Nanobody substitutions against a Synechococcus OmpA family protein

Target, an OmpA family protein from unclassified Synechococcus, possibly a single domain: MPLFGSSGCCRSSSSKVRVYGILFAYDSDQIEAAAEPTLAEIAKLMRERTNLSILVVGHTDATGSFDYNLGLSRRRAEAVVNRLVQLGIEQRRLYPVGVGFSAPVASNTTEEGRAKNRRVELVDLAGGRIP

Starting nanobody, numbered sequentially along the chain: QLQLVESGGGLVQAGGSMRLSCAASGTIIRYFVGWHRQAPGKQRELVARILVGVTFYDDSVKGRFTISRDNTKNTVYLQMNSLKVEDTAVYYCAAKELGPAFSRGPPSSYWGQGTQVTVSS

The predicted pose of the binder on its target:
Amino acid sequence: MPLFGSSGCCRSSSSKVRVYGILFAYDSDQIEAAAEPTLAEIAKLMRERTNLSILVVGHTDATGSFDYNLGLSRRRAEAVVNRLVQLGIEQRRLYPVGVGFSAPVASNTTEEGRAKNRRVELVDLAGGRIP
Amino acid sequence: QLQLVESGGGLVQAGGSMRLSCAASGTIIRYFVGWHRQAPGKQRELVARILVGVTFYDDSVKGRFTISRDNTKNTVYLQMNSLKVEDTAVYYCAAKELGPAFSRGPPSSYWGQGTQVTVSS
Repeated sequence: MPLFGSSGCCRSSSSKVRVYGILFAYDSDQIEAAAEPTLAEIAKLMRERTNLSILVVGHTDATGSFDYNLGLSRRRAEAVVNRLVQLGIEQRRLYPVGVGFSAPVASNTTEEGRAKNRRVELVDLAGGRIP
Repeated sequence: QLQLVESGGGLVQAGGSMRLSCAASGTIIRYFVGWHRQAPGKQRELVARILVGVTFYDDSVKGRFTISRDNTKNTVYLQMNSLKVEDTAVYYCAAKELGPAFSRGPPSSYWGQGTQVTVSS
């Protein structure tokens, strides 16, 4: 089970939230070539697990207004959805949402942290863990 | 049809704490669930919401309020600490269905009846 885009480890067995991450460049909603192997792996997993539905959560760093970043994060989520549909995944199994910079995973005060926040996370809805 | 029932409101002294509960009649895993509030003469405003481990807070409550959920009880909580007179309002639980990509039609939204929170000085 691959873990990437986040440093967290999945808990074992049922009801676990599985998180995949896809990074984005500053102010960009374009899928980079480096993300394609991850998307192909997710699509393969979804074809194997026909009950799997995925929450596609777009994020930004804290540069710029929240309203702008809400839009950018939604567009990032939609870009990932579109790519997965191109890879054969039914759109009814994909749930896009943008959250702007409301849920950072790293500090927004350094470029290293901001780069980690510019991301889309793919979360398994069937076994979600709620904080 | 999802039904939401709020509880836990009442009178509390400024600086005090209170916990609101929103019990849902069915599973809430695929919903944005949140708390809104409406003070007399004001527009209803979002206070906090939660979706699968992602939380949002209005700036006026950040650091003082915590939203959480228990999927086994289909219940969402709002822990309110360091309460201020300005927090006095009717608090409503709301759930907005998370729709799949390119879904047709508006997503379903559900509201509770509200619970009064009064913070006295």

All structures and effects on binding described here come from computational prediction, not from laboratory measurement.

Round 1 makes p.Leu98Ile in the binder's CDR3, where leucine rests on target Tyr95. Here the substitution raises predicted binding and is kept. Isoleucine also reaches target Leu55 and Val97, suggesting that its branching suits this hydrophobic strand surface. Binder Arg30 picks up target Leu125, and binder Val54 target Ala103.

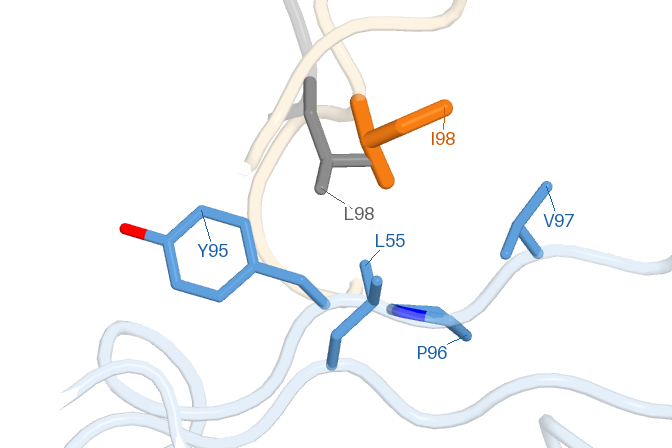
Close-up of p.Leu98Ile, with the old side chain gray, the new one orange, and target Leu55, Tyr95, Pro96 and Val97 blue. Here and below, any dashes link polar atoms that lie close in one sampled model; some don't hold up in repeat predictions, and the text doesn't count them.

Round 2 tests p.Gly99Leu in CDR3, at a glycine that grazes target Tyr95 and Pro96. Predicted affinity is flagged as up, and the leucine stays. It only brushes target Leu94, Tyr95 and Pro96, so contacts do not explain the gain.

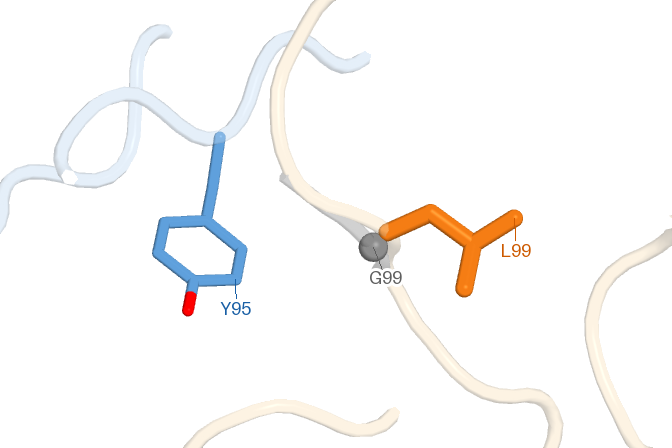
p.Gly99Leu beside target Tyr95.

Round 3 puts p.Phe56Ser in CDR2, where the ring lies against target Ser102. Modelled binding roughly holds, and the running best stands. Serine hardly meets that residue, the pose shifts, and binder Val54 leaves target Val99. The ring apparently contributes little.

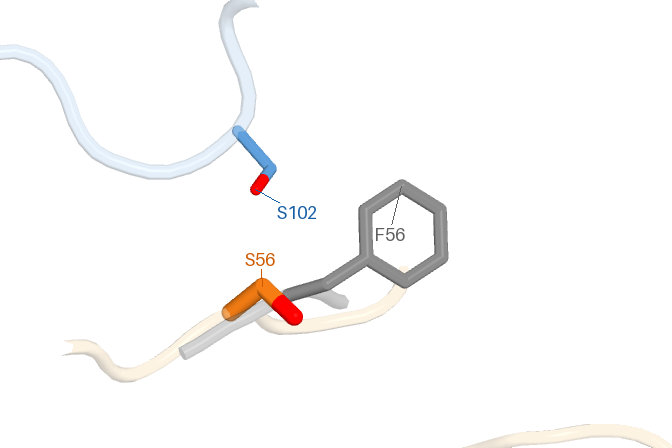
p.Phe56Ser beside target Ser102.

Round 4 enters p.Ile98Met, replacing an isoleucine seated on target Tyr95. Relative to the running best, predicted binding deteriorates, so isoleucine remains. Methionine meets target Leu55 instead, and binder Arg30 loses target Leu125. A flexible, unbranched chain may hold the tyrosine less well.

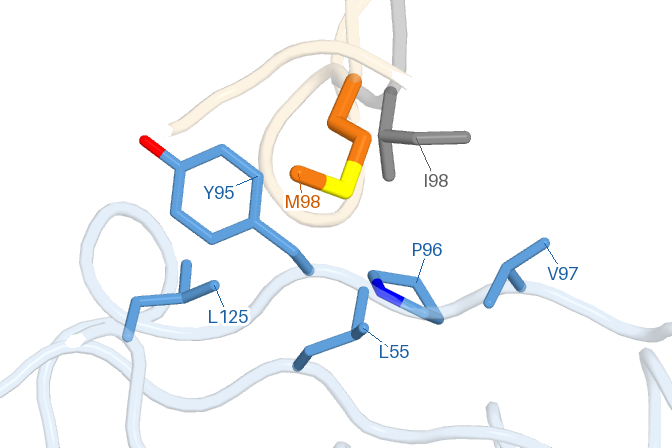
p.Ile98Met with target Leu55, Tyr95, Val97 and Leu125.

Round 5 tries p.Phe56Tyr at the ring contacting target Ser102. Introduced into the binder, it leaves computed affinity about the same and is not adopted. Tyrosine keeps that contact while binder Val52 loses target Val123; the hydroxyl seems to offer nothing.

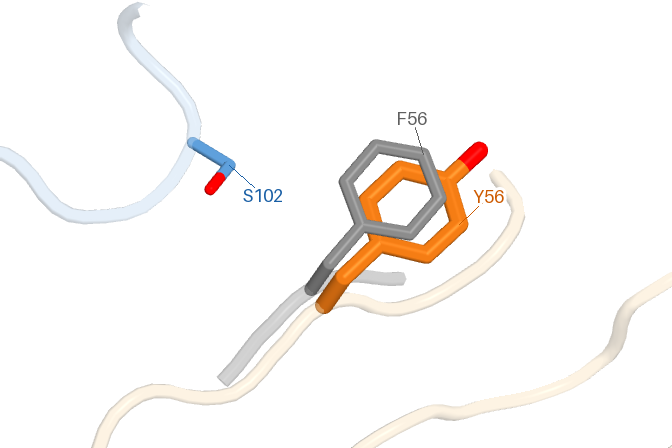
p.Phe56Tyr beside target Ser102.

Round 6 makes p.Ala101Thr in CDR3. Alanine nestles among target Gln91, Leu94 and Pro96, with a backbone-to-backbone hydrogen bond to Leu94. The variant's predicted affinity is far lower than that of the running best, and it is dropped. No reliable pose emerges; branching so near the backbone may crowd this close approach.

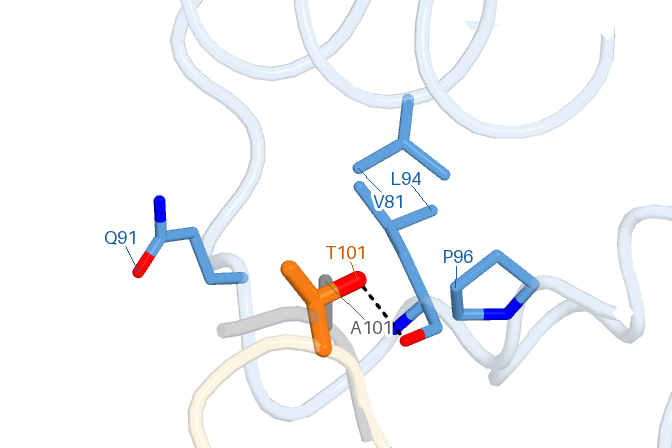
p.Ala101Thr with target Val81, Gln91, Leu94 and Pro96.

Round 7 tests p.Phe56Ile, again replacing the ring on target Ser102. Here the substitution raises modelled binding and is carried forward. Isoleucine contacts both target Val99 and Ser102, plausibly a better aliphatic fit to this loop. Binder Val54 moves from target Val99 to Val57, and binder Phe32 leaves target Val97.

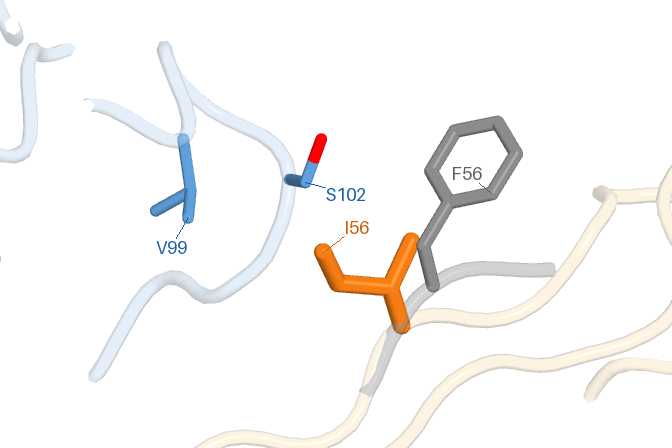
p.Phe56Ile with target Val99 and Ser102.

Round 8 combines p.Arg30Ser/p.Leu51Thr/p.Ile98Glu. In CDR1, Arg30 touches target Tyr95 and Leu125; in CDR2, Leu51 touches target Leu55; in CDR3, Ile98 touches target Tyr95. Predicted affinity is flagged as sharply down, and the set is discarded. The binder cannot be placed with confidence. Polar groups probably suit this hydrophobic face poorly, though no single substitution can be blamed.

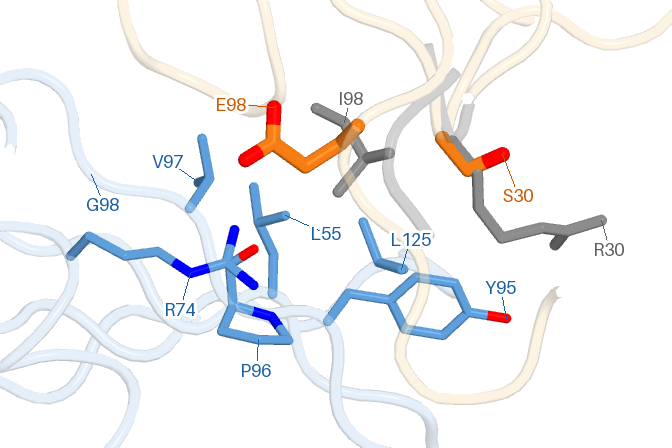
p.Ile98Glu and p.Arg30Ser overlaid on the earlier pose, with target Leu55, Arg74, Tyr95 and Leu125.

Round 9 combines p.Ile56Thr/p.Ala101Thr/p.Phe102Tyr. The isoleucine meets target Val99 and Ser102, the alanine target Gln91, Leu94 and Pro96, and the CDR3 phenylalanine target Val81 and Gln91. Computed binding worsens greatly, and none is kept. In a shifted pose, binder Thr56 only skims target Ser102, binder Thr101 retains just the backbone bond, and binder Tyr102 contacts only target Gln91. Round 6 suggests that Thr101 alone could account for the drop.

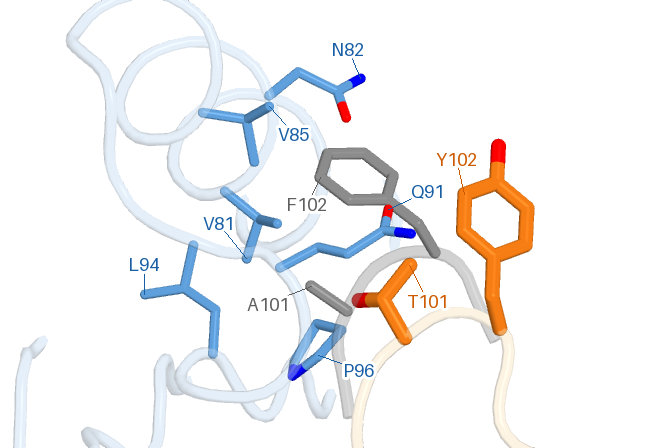
p.Ala101Thr and p.Phe102Tyr with target Val81, Gln91, Leu94 and Pro96.

Round 10 enters p.Ile29Val in CDR1, where isoleucine leans on target Leu125. Relative to the running best, predicted binding persists essentially unchanged, and isoleucine stays. Valine touches target Leu125 and Ala126, so this loop seems to accept either side chain.

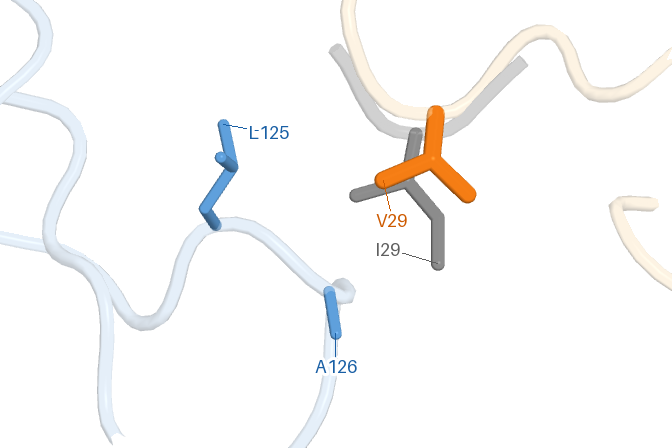
p.Ile29Val with target Leu125 and Ala126.

Round 11 tries p.Ala101Tyr at the alanine tucked against target Gln91, Leu94 and Pro96. Once introduced, it compromises predicted affinity and is set aside. Tyrosine keeps the backbone bond and reaches target Glu78, Val81 and Asn82, hydrogen bonding to the last. However, its packing against target Leu94 is gone, and binder Phe102 loses target Val81. The extra contacts apparently cannot replace alanine's snug fit.

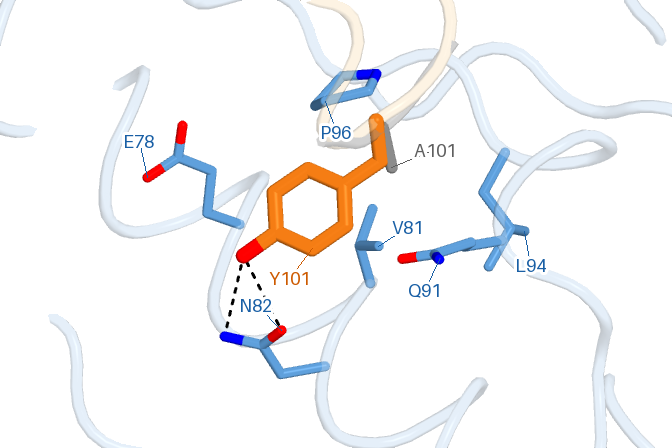
p.Ala101Tyr with target Glu78, Val81, Asn82 and Leu94.

Round 12 makes p.Leu99Ile, at a leucine in glancing contact with target Tyr95 and Pro96. The variant's modelled affinity is lower than that of the running best, so leucine remains. Isoleucine makes the same faint contacts, but binder Ala101 loses its packing against target Gln91 and Leu94. This position may act through loop shape, with leucine serving better than flexible glycine or beta-branched isoleucine.

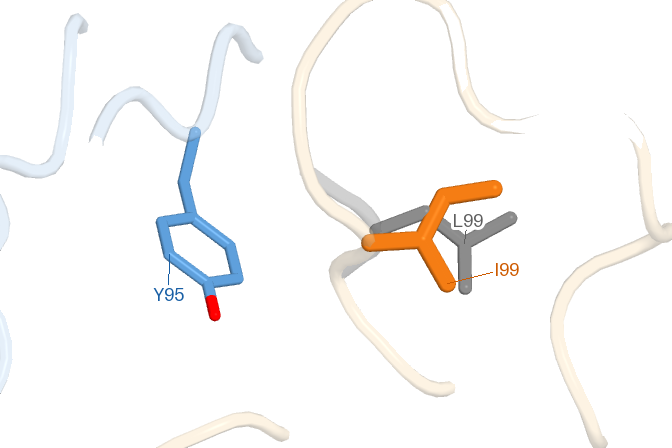
p.Leu99Ile beside target Tyr95.

Round 13 tests p.Pro100Val in CDR3, where proline sits against target Arg92 and Tyr95. Here the substitution lowers predicted binding severely and is rejected. There is no dependable pose to inspect, but proline's ring may fix the backbone so that the next residue can pair with target Leu94.

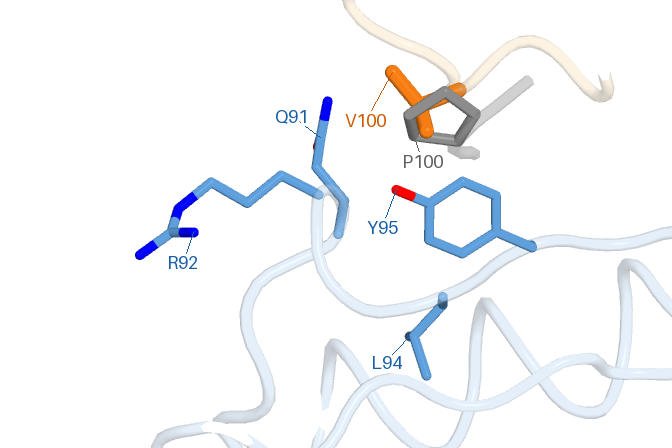
p.Pro100Val overlaid on the earlier pose, with target Gln91, Arg92, Leu94 and Tyr95.

Round 14 makes p.Phe102Gly, removing a ring that contacts the target's helical Val81 and Gln91. Predicted affinity is flagged as up, and glycine joins the running best. It scarcely reaches target Gln91, while binder Ile98 gains target Val97 and binder Ala101 loses packing against target Leu94. Less bulk or more backbone freedom may let CDR3 settle better.

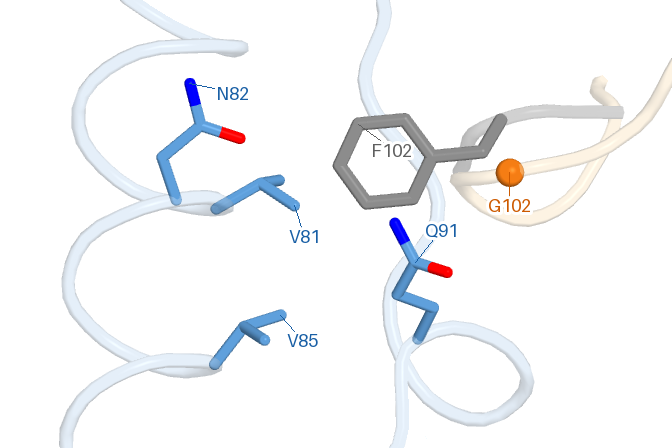
p.Phe102Gly with target Val81, Asn82, Val85 and Gln91.

Round 15 puts p.Val52Ala in CDR2, where valine rests on target Val123. Computed binding roughly holds, and the running best is unchanged. Alanine only grazes target Leu55 and Val123, and binder Val54 leaves target Val57, so the packing at position 52 appears dispensable.

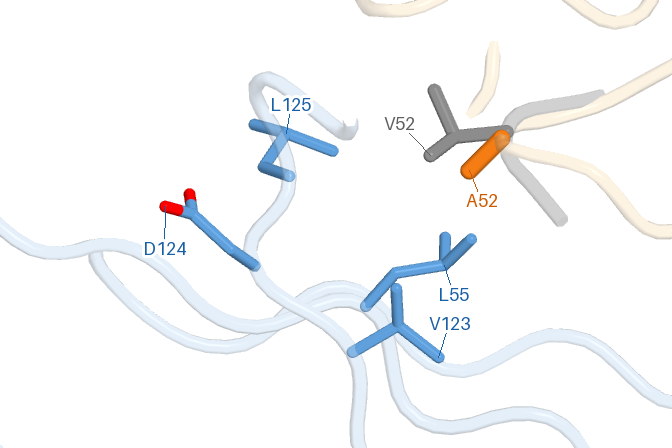
p.Val52Ala with target Leu55, Val123, Asp124 and Leu125.

Round 16 enters p.Phe32Ser/p.Val52Ala/p.Gly53Thr. In CDR1, Phe32 contacts target Val99; in CDR2, Val52 contacts target Val123 and Gly53 has no consistent partner. Relative to the running best, predicted binding improves, and all three are kept. Binder Ser32 makes no stable contact, Ala52 skims target Leu55 and Val123 through Leu125, and binder Thr53 brushes target Val123, Gly127 and Gly128. Framework Asn71 gains a hydrogen bond to the backbone of target Ala126, binder Leu51 adds target Val97, and binder Ile98 trades target Val97 for Leu55. The benefit may lie in this resettling. Since p.Val52Ala alone is neutral, the other substitutions or the combination probably matter.

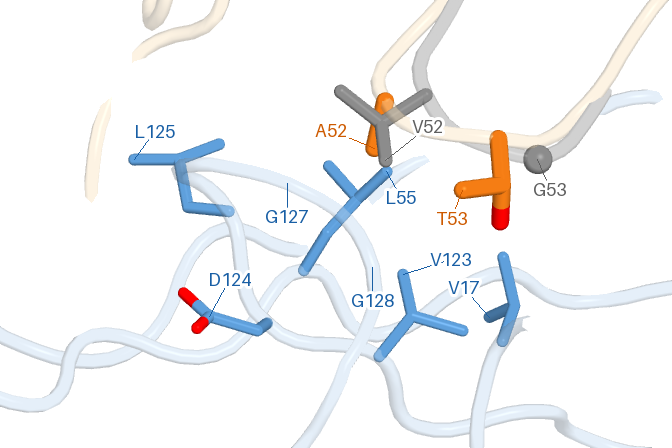
p.Val52Ala and p.Gly53Thr with target Leu55, Val123, Gly127 and Gly128.

Round 17 tries p.Ala52Trp at the alanine lightly touching target Leu55 and Val123 through Leu125. Introduced into the binder, it gives a weaker predicted affinity and is dropped. Tryptophan presses on target Leu55, Val123 and Leu125, but binder Leu51 loses target Leu55 and binder Asn71 loses its hydrogen bond. The large indole likely displaces more useful contacts.

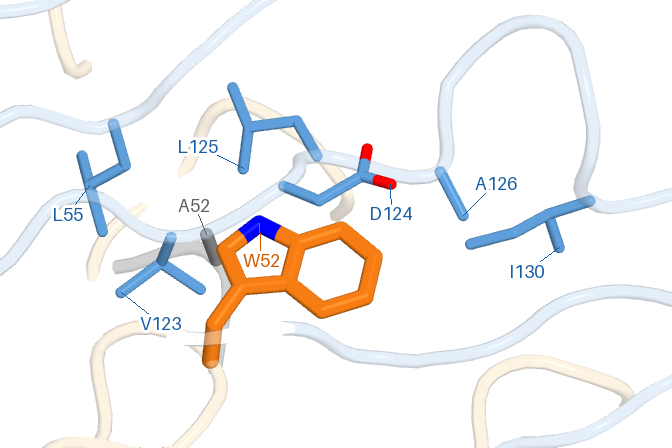
p.Ala52Trp with target Leu55, Val123, Leu125 and Ala126.

Round 18 makes p.Ile56Thr alone, where isoleucine spans target Val99 and Ser102. The variant's computed affinity is lower than that of the running best, so isoleucine stays. Threonine retains only target Ser102, presumably being too short and polar to cover the valine.

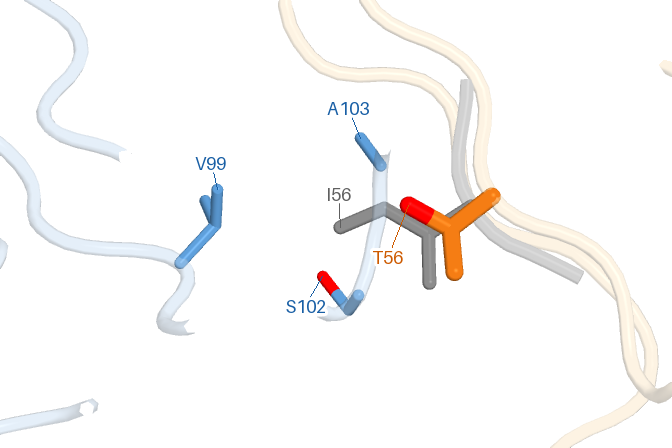
p.Ile56Thr with target Val99, Ser102 and Ala103.

The overall best is the round 16 design, carrying p.Phe32Ser/p.Val52Ala/p.Gly53Thr/p.Phe56Ile/p.Leu98Ile/p.Gly99Leu/p.Phe102Gly. Its predicted binding is far better than that of the starting nanobody, and its interface is modelled with confidence.

Final sequence: QLQLVESGGGLVQAGGSMRLSCAASGTIIRYSVGWHRQAPGKQRELVARILATVTIYDDSVKGRFTISRDNTKNTVYLQMNSLKVEDTAVYYCAAKEILPAGSRGPPSSYWGQGTQVTVSS

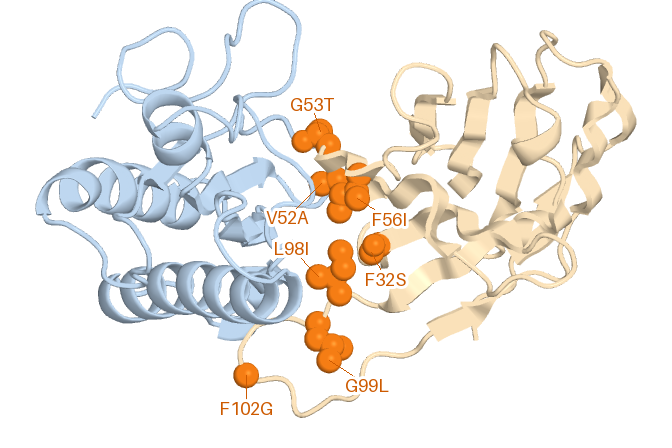
The whole final complex, with the target pale blue, the binder pale orange, and side chains that differ from the start as orange spheres.

The predictions favor a binder that covers the target's hydrophobic strand surface with compact nonpolar side chains. In CDR3, that means Ile98 on target Leu55 and Tyr95, Pro100 on target Arg92 and Tyr95, and a small Ala101 against target Gln91 and Pro96, its backbone bonded to target Leu94. Leucine at binder position 99 and glycine at 102 are preferred despite little direct contact.

In CDR2, they favor Ile56 on target Val99 and Ser102 and a small residue at 52, alongside binder Leu51 on target Leu55 and Val97 and binder Val54 on target Val57. Binder Ser32 and Thr53 are supported only as a set with Ala52. Isoleucine or valine at binder position 29 covers target Leu125, binder Arg30 leans on target Tyr95, and framework Asn71 bonds to target Ala126.

On the binder, the predictions disfavor threonine or tyrosine at 101, valine at 100, isoleucine at 99, methionine at 98, threonine at 56, tryptophan at 52, and the joint change to Ser30, Thr51 and Glu98. Larger side chains that touch more of this target do not necessarily improve modelled binding, particularly when their neighbors lose contacts in exchange.